Reshaping a nanobody against bacterial holo-[acyl-carrier-protein] synthase

The nanobody covered a mixed surface on bacterial holo-[acyl-carrier-protein] synthase: helices bearing arginines, hydrophobic side chains and a glutamate, flanked by an acidic strand and a loop. All structures and binding outcomes here came from computation, not experiment.

Target sequence: MPVVGVGTDVADVARFARLLERGGQRFLERWFRPTEVEWLNTKKARARHTAAQFAAKEAALKAVRVPDLGPVRWREIEITHGLHGSPGVVVHGSVRELADAAGVSDFHLALWHDDRVATATVVAVSEPARQLP

Starting nanobody: QVQLQESGGGLVQAGGSLRLSCTASGRTFEDLAFGWFRQAPGKEREFVATVLWDGDDTDYADSVKGRFTISRDNAKNTVYLQMNSLKPEDTAVYYCAATWGPGSKYPSSYWYWGQGTQVTVSS

Co-folded model of the target and the binder:
């Protein structure tokens, strides 16, 4: 699977703790889809997971090599958790259109976080070239 | 596309004050978060302060807390850094930065950068 791009990002957990303390659910709903908000609300270490989710969204944008979207629709970059908890990236709306134009067919996401920092790395891949008759 | 222009740098005596301005042009100012960073010769760029779009959510590096104040005026598309009680170690090029996200102490969170303005604090 050819690599289209790689993105990485780092988020400050303490910053997100302060943002959540001030804005609560309104802050989450501004940046996250309902499914993401529900998942985050199940987490004891909510600030750490929120920081990781934001880092993943930023890493995904960097991986598709989008230089300037204008107001970024953060809810169009969904961080998913599979049946066994594997993190993934699904893009929607205008972000999906940009990913398609860049030739991206799939994303691979790696996350790490502790009480101070959260990091994310995203690899955007294309479909292998189709064999012709 | 957002373009940022800093102004207000200069030479000042230790204990003095300066106010830096960052004027943004281009797309919607009120949706951006802003930060100030600085870089002294031979050092890495370091975080100074950040402010969210509403002006009330701010954060500061420990080295400047109580001395520096970040603020924004959405009507003038301008972000300010008021620097009081300046010390020689505050000498640096100061950069304004902007992002569509909530900002952070990490430069990698910022999409747009100004050219920088020199601040020199003499003893």
């Amino acid at each position: 699977m050819p690599v289209v791009g790689v993105g990485t990002d780092v988020a400050d957990v303490a910053r997100f703790a302060r943002l959540l303390e001030r804005g609560g659910q309104r802050f989450l709903e501004r940046w996250f889809r309902p499914t993401e908000v529900e998942w985050l609300n199940t987490k004891k270490a909510r600030a750490r997971h929120t920081a990781a989710q934001f880092a993943a969204k930023e890493a995904a944008l960097k991986a598709v090599r989008v230089p300037d979207l204008g107001p970024v629709r953060w809810r169009e970059i969904e961080i998913t958790h599979g049946l066994h908890g594997s993190p993934g990236v699904v893009v929607h709306g205008s972000v999906r259109e940009l990913a398609d134009a860049a030739g991206v067919s799939d994303f691979h996401l790696a996350l790490w976080h502790d009480d101070r920092v959260a990091t994310a790395t995203v690899v955007a891949v294309s479909e292998p070239a189709r064999q012709l008759p | 596309q957002v373009q940022l222009q800093e102004s207000g740098g200069g030479l000042v005596q230790a204990g003095g004050s300066l106010r830096l301005s960052c004027t943004a042009s281009g797309r919607t100012f009120e949706d951006l978060a802003f930060g100030w960073f600085r870089q002294a010769p031979g050092k890495e760029r370091e975080f100074v302060a950040t402010v969210l779009w509403d002006g009330d959510d701010t954060d500061y590096a420990d080295s400047v807390k109580g001395r520096f104040t970040i603020s924004r005026d959405n009507a003038k598309n301008t972000v300010y850094l008021q620097m009081n009680s300046l010390k020689p170690e505050d000498t640096a090029v100061y950069y304004c930065a902007a992002t569509w996200g909530p900002g952070s102490k990490y430069p990698s969170s910022y999409w747009y950068w100004g050219q920088g303005t020199q601040v020199t604090v003499s003893s």

Numbering runs sequentially along each chain, with no antibody scheme. Every swap was in the binder, and each mutant was built on and compared with the running best, initially the starting nanobody.

R27H, in CDR1, was predicted to be tolerated, and the running best stayed as it was. The arginine had grazed target L69 and G70, while the histidine rested against G70. This small gain in contact brought no clear benefit.

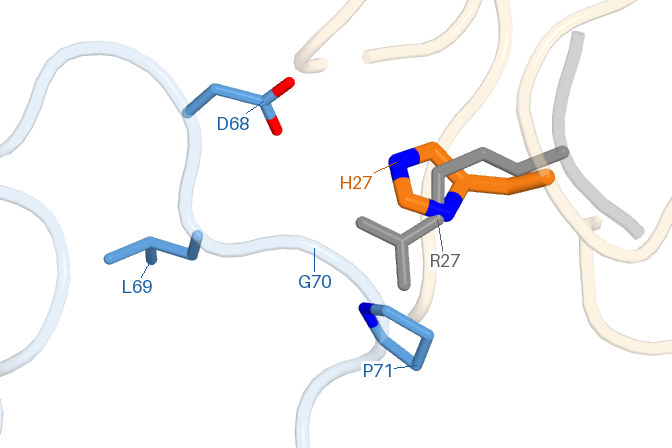
R27H beside target D68, L69, G70 and P71, with the old side chain gray, the new one orange and target residues blue. Here and below, any dashes link polar atoms that lie close in one sampled model; the text goes by what most predictions agree on, which may be fewer bonds.

S109K, in CDR3, improved the modelled interface and became the running best. Serine had scarcely reached target D9, V10 and E58. Lysine formed salt bridges with D9 and E58 and a hydrogen bond to the V10 backbone, suggesting that a long, positive side chain suited this acidic patch.

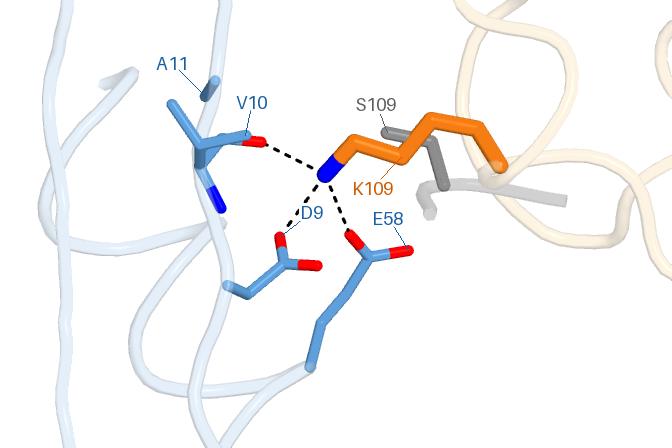
S109K with target D9, V10, A11 and E58.

D57E+G101Y+Y106P+K109R, spanning CDR2 and CDR3, was predicted to weaken binding greatly. Binder D57 had paired with target R15 and R22, binder G101 had lain near target W31, F54 and W74, and binder Y106 had touched target D12. The new lysine was also replaced. The mutant had no reliable placement, so no single swap could be blamed.

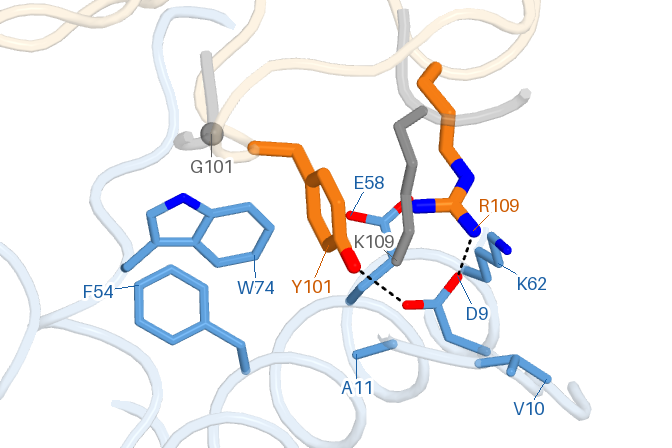
G101Y and K109R among target D9, V10, F54, E58 and W74.

With G103P, in CDR3, the modelled interface deteriorated sharply. The backbone hydrogen bond to target R15 survived, and binder T58 merely switched its hydrogen bond from target R22 to R18. These contacts do not explain the loss, though proline may have restricted a loop that needed glycine's freedom.

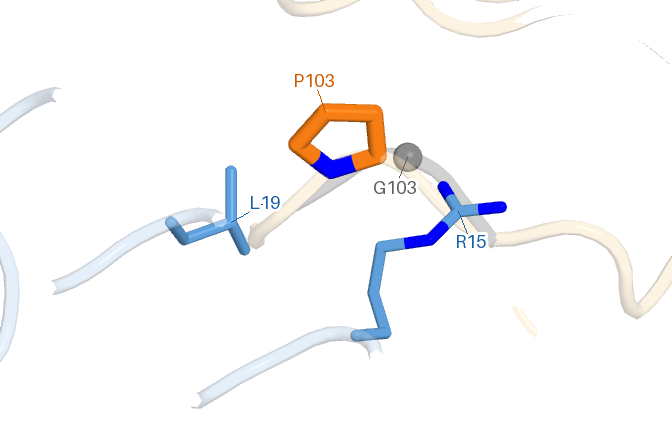
G103P near target R15 and L19.

Y112T, also in CDR3, was predicted to be damaging. Tyrosine had both lain against target D68 and hydrogen-bonded to it. Threonine made no lasting contact, and binder W111 lost touch with target V72. Although threonine retains a hydroxyl, it was probably too short to deliver it.

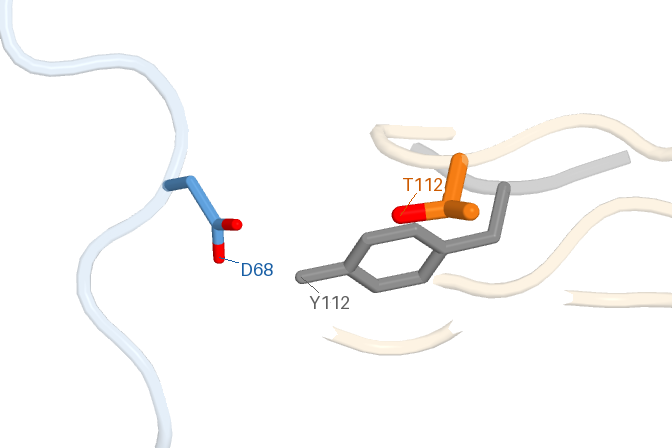
Y112T beside target D68.

E30S+W53A, in CDR1 and CDR2 respectively, was predicted to strengthen binding and was carried forward. The glutamate had only brushed target R30, and serine made no steady contact. The tryptophan had leaned on target R30 and W31, whereas alanine just reached R30. Lost contacts do not explain a gain, but that bulky ring was evidently dispensable in this pair.

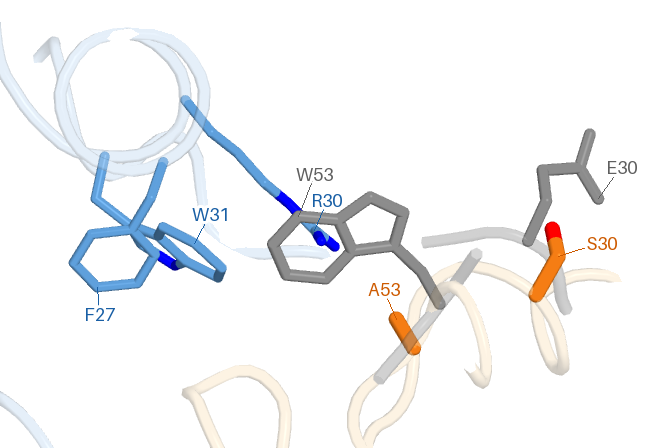
W53A and E30S near target F27, R30 and W31.

D31N+L52A+W100L+Y106F, touching all three CDRs, was predicted to be highly damaging, and its position on the target was uncertain. Binder D31 had contacted target P71, binder L52 target L19, and binder Y106 the target strand from V10 to D12. Binder W100 had covered target G70, P71 and V72 and hydrogen-bonded to the G70 backbone. Leucine lacks the indole's breadth and hydrogen-bond donor, a plausible but untested cause.

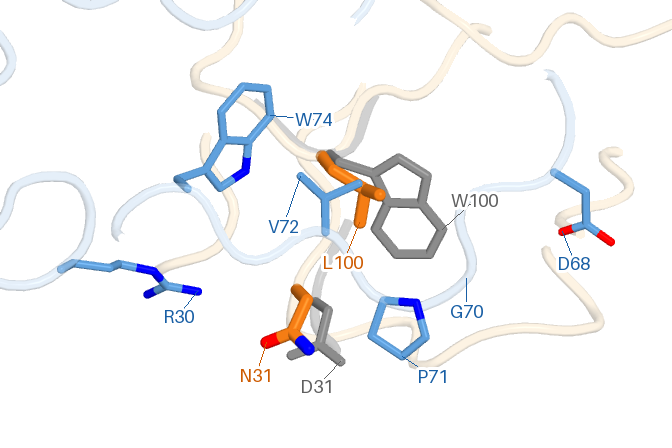
W100L and D31N with target R30, G70, P71, V72 and W74.

D57G+P102W+K105N+K109E, in CDR2 and CDR3, made the modelled interface deteriorate severely, leaving no dependable pose. It removed the salt bridges from binder D57, K105 and K109 to target R15, D12 and the D9/E58 pair, respectively. Binder P102 had nestled among target F16, L19, W31 and F54. Crowding by tryptophan there, or repulsion of glutamate by the acidic patch, could have contributed.

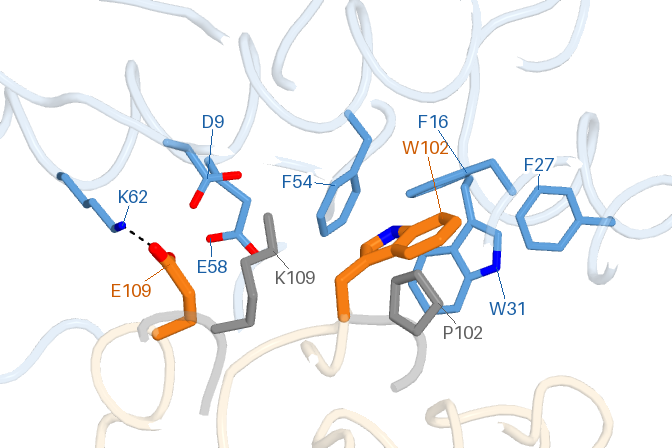
P102W and K109E among target D9, F16, W31, F54 and E58.

Y106F+W111Q, both in CDR3, was predicted to weaken binding substantially. Phenylalanine kept the tyrosine's contacts with target V10, A11 and D12. Glutamine, however, found no stable partner where tryptophan had rested on target L61 and V72. Binder D31 also left target P71, and binder G103 lost its hydrogen bond to target R15. W111Q was the likelier cause, although it was not tested alone.

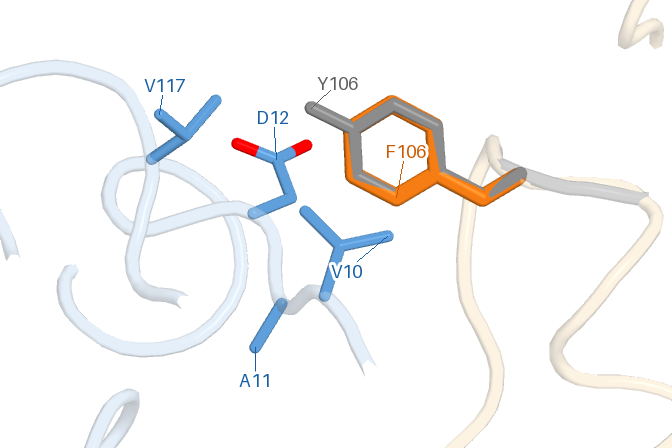
Y106F beside target V10, A11, D12 and V117.

K105Y, in CDR3, was predicted to be advantageous and became the running best. Lysine had formed a salt bridge with target D12. Tyrosine gave that up but lay against both D12 and target R15. A neutral ring may suit this border between opposite charges better than a cation close to arginine.

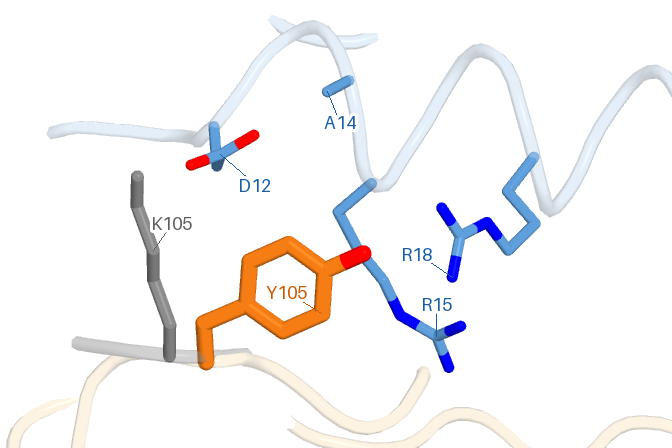
K105Y with target D12, A14, R15 and R18.

For D59N+P102K+Y105F+Y112S, in CDR2 and CDR3, the modelled interface deteriorated drastically and no trustworthy arrangement emerged. The swaps removed the charge that paired binder D59 with target R15 and R18, the hydroxyl of binder Y105, and the tyrosine that reached target D68. They also put lysine where binder P102 had occupied the hydrophobic pocket around target F16 and F54. Burying a charge is usually costly, but the effects could not be separated.

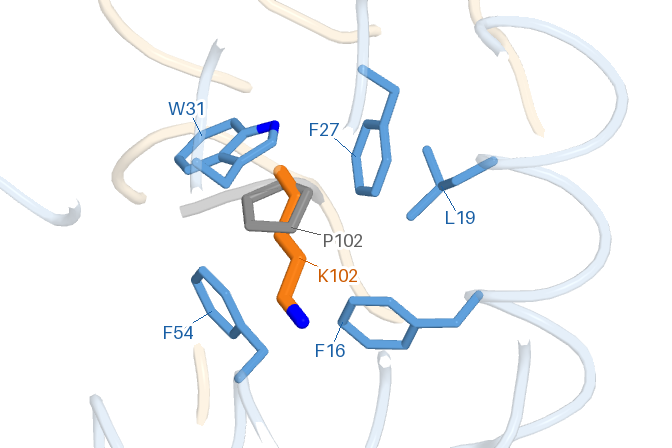
P102K, laid onto the earlier design's pose, among target F16, L19, F27, W31 and F54.

T50E, in CDR2, was predicted to weaken binding. Threonine had hardly touched target R15, and glutamate formed salt bridges with R15 and R18. Yet binder D57 and D59 both lost their bridges to R15, and binder L52 left target L19. The added acid appeared to compete for an arginine that was already engaged.

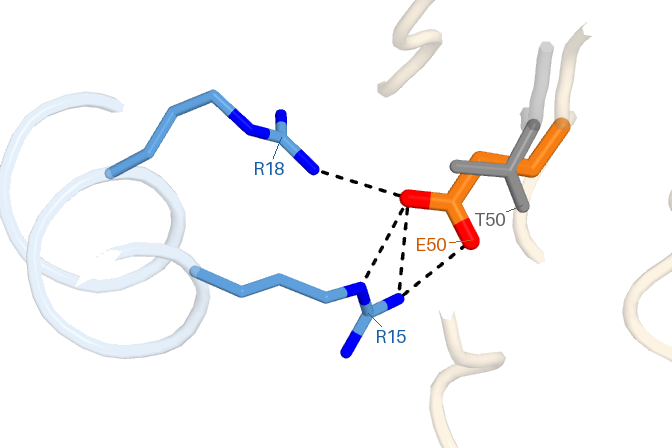
T50E facing target R15 and R18.

G101L, in CDR3, was predicted to be very damaging. Glycine had only skirted target W31, F54 and W74, while leucine pressed against F54, E58 and W74. Meanwhile binder P102 lost target F16, and binder D31 lost target P71. Filling this space probably displaced neighbors from more useful positions.

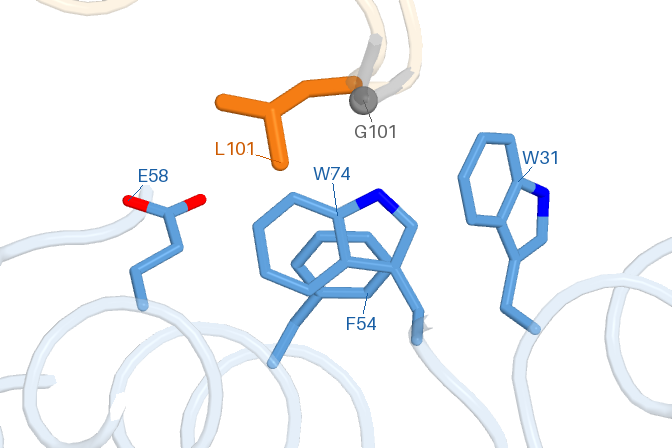
G101L among target W31, F54, E58 and W74.

F34M+T99D+Y106F+W111R, with the first swap in CDR1 and the rest in CDR3, improved the modelled interface and was adopted as the running best. Binder position 34 had no steady target contact before or after, and phenylalanine 106 preserved the strand contacts. Aspartate 99, replacing an unengaged threonine, came unfavorably close to target E58. Arginine 111 traded tryptophan's contacts with target L61, D68 and V72 for a salt bridge to E58. That bridge, unavailable to the earlier glutamine, may have helped, but no swap was isolated.

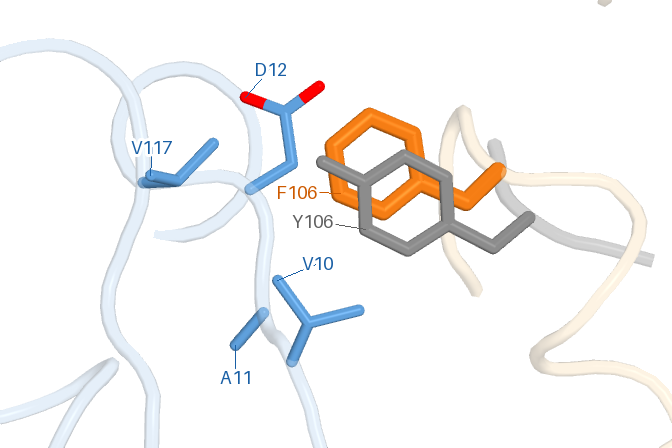
Y106F against target V10, A11, D12 and V117.

D59R, in CDR2, was predicted to weaken binding severely, and the mutant could not be placed with confidence. Aspartate had formed salt bridges with target R15 and R18. Reversing its charge presumably replaced that attraction with repulsion.

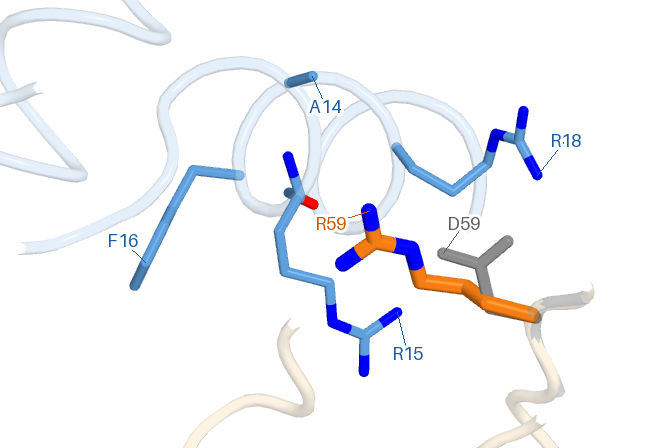
D59R, laid onto the earlier design's pose, near target A14, R15, F16 and R18.

D56G, in CDR2, left the modelled interface about as good as before and was not kept. A backbone hydrogen bond to target R22 disappeared, but binder L52 regained target L19 and binder D57 regained a salt bridge with R22. These changes may have offset one another.

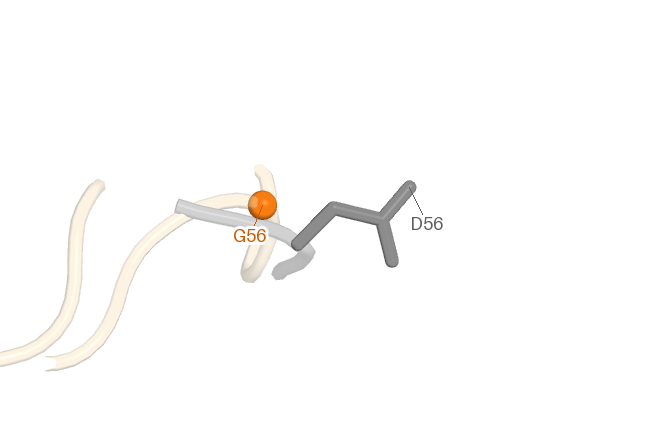
D56G, with no target residue close enough to be drawn.

T50E+Y112K, in CDR2 and CDR3, made the modelled interface deteriorate greatly. Glutamate again paired with target R15 and R18, which threonine had scarcely engaged. Lysine failed to replace tyrosine's hold on target D68 despite its complementary charge, and binder T28 and D31 both lost target P71. Since T50E and a different swap at 112 had each been unfavorable earlier, both changes may have contributed.

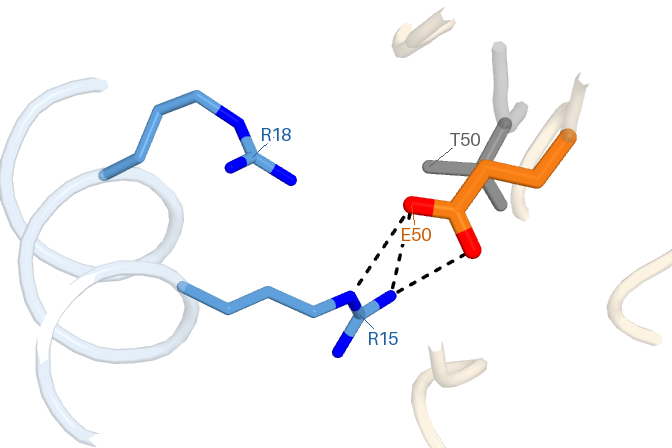
T50E beside target R15 and R18.

The best design overall carried E30S+F34M+W53A+T99D+K105Y+Y106F+S109K+W111R. Its modelled interface was confidently placed and far better than that of the starting nanobody.

Final nanobody: QVQLQESGGGLVQAGGSLRLSCTASGRTFSDLAMGWFRQAPGKEREFVATVLADGDDTDYADSVKGRFTISRDNAKNTVYLQMNSLKPEDTAVYYCAADWGPGSYFPSKYRYWGQGTQVTVSS

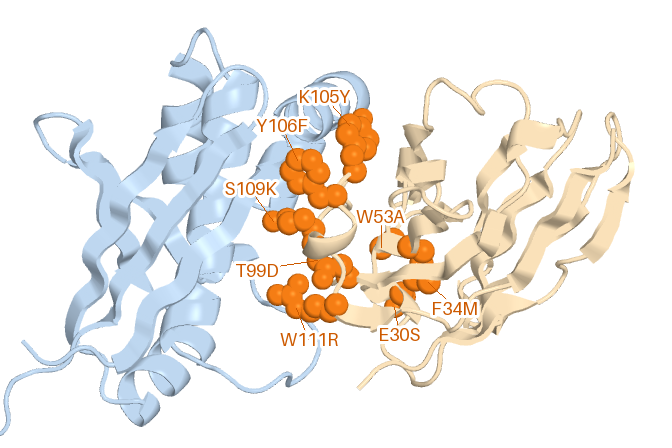
The whole final complex, with the target pale blue, the binder pale orange and side chains that differ from the start as orange spheres.

The predictions favored a binder that matched each patch of this target, chiefly through CDR3. Single swaps supported lysine at binder position 109 for target D9 and E58, tyrosine at 105 across target D12 and R15, tyrosine at 112 for target D68, and aspartate at 59 for target R15 and R18. Support was less direct for tryptophan at 100 on the target's G70–V72 loop, proline at 102 in its hydrophobic pocket, an aromatic ring at 106 along its strand, and arginine at 111 beside its E58.

The predictions also favored keeping glycine at binder positions 101 and 103. They argued against bulk or rigidity there, a positive charge at 59, an extra acid at 50, and loss of the ring at 112. On this surface, new contacts seemed to help only when the surrounding ones stayed in place.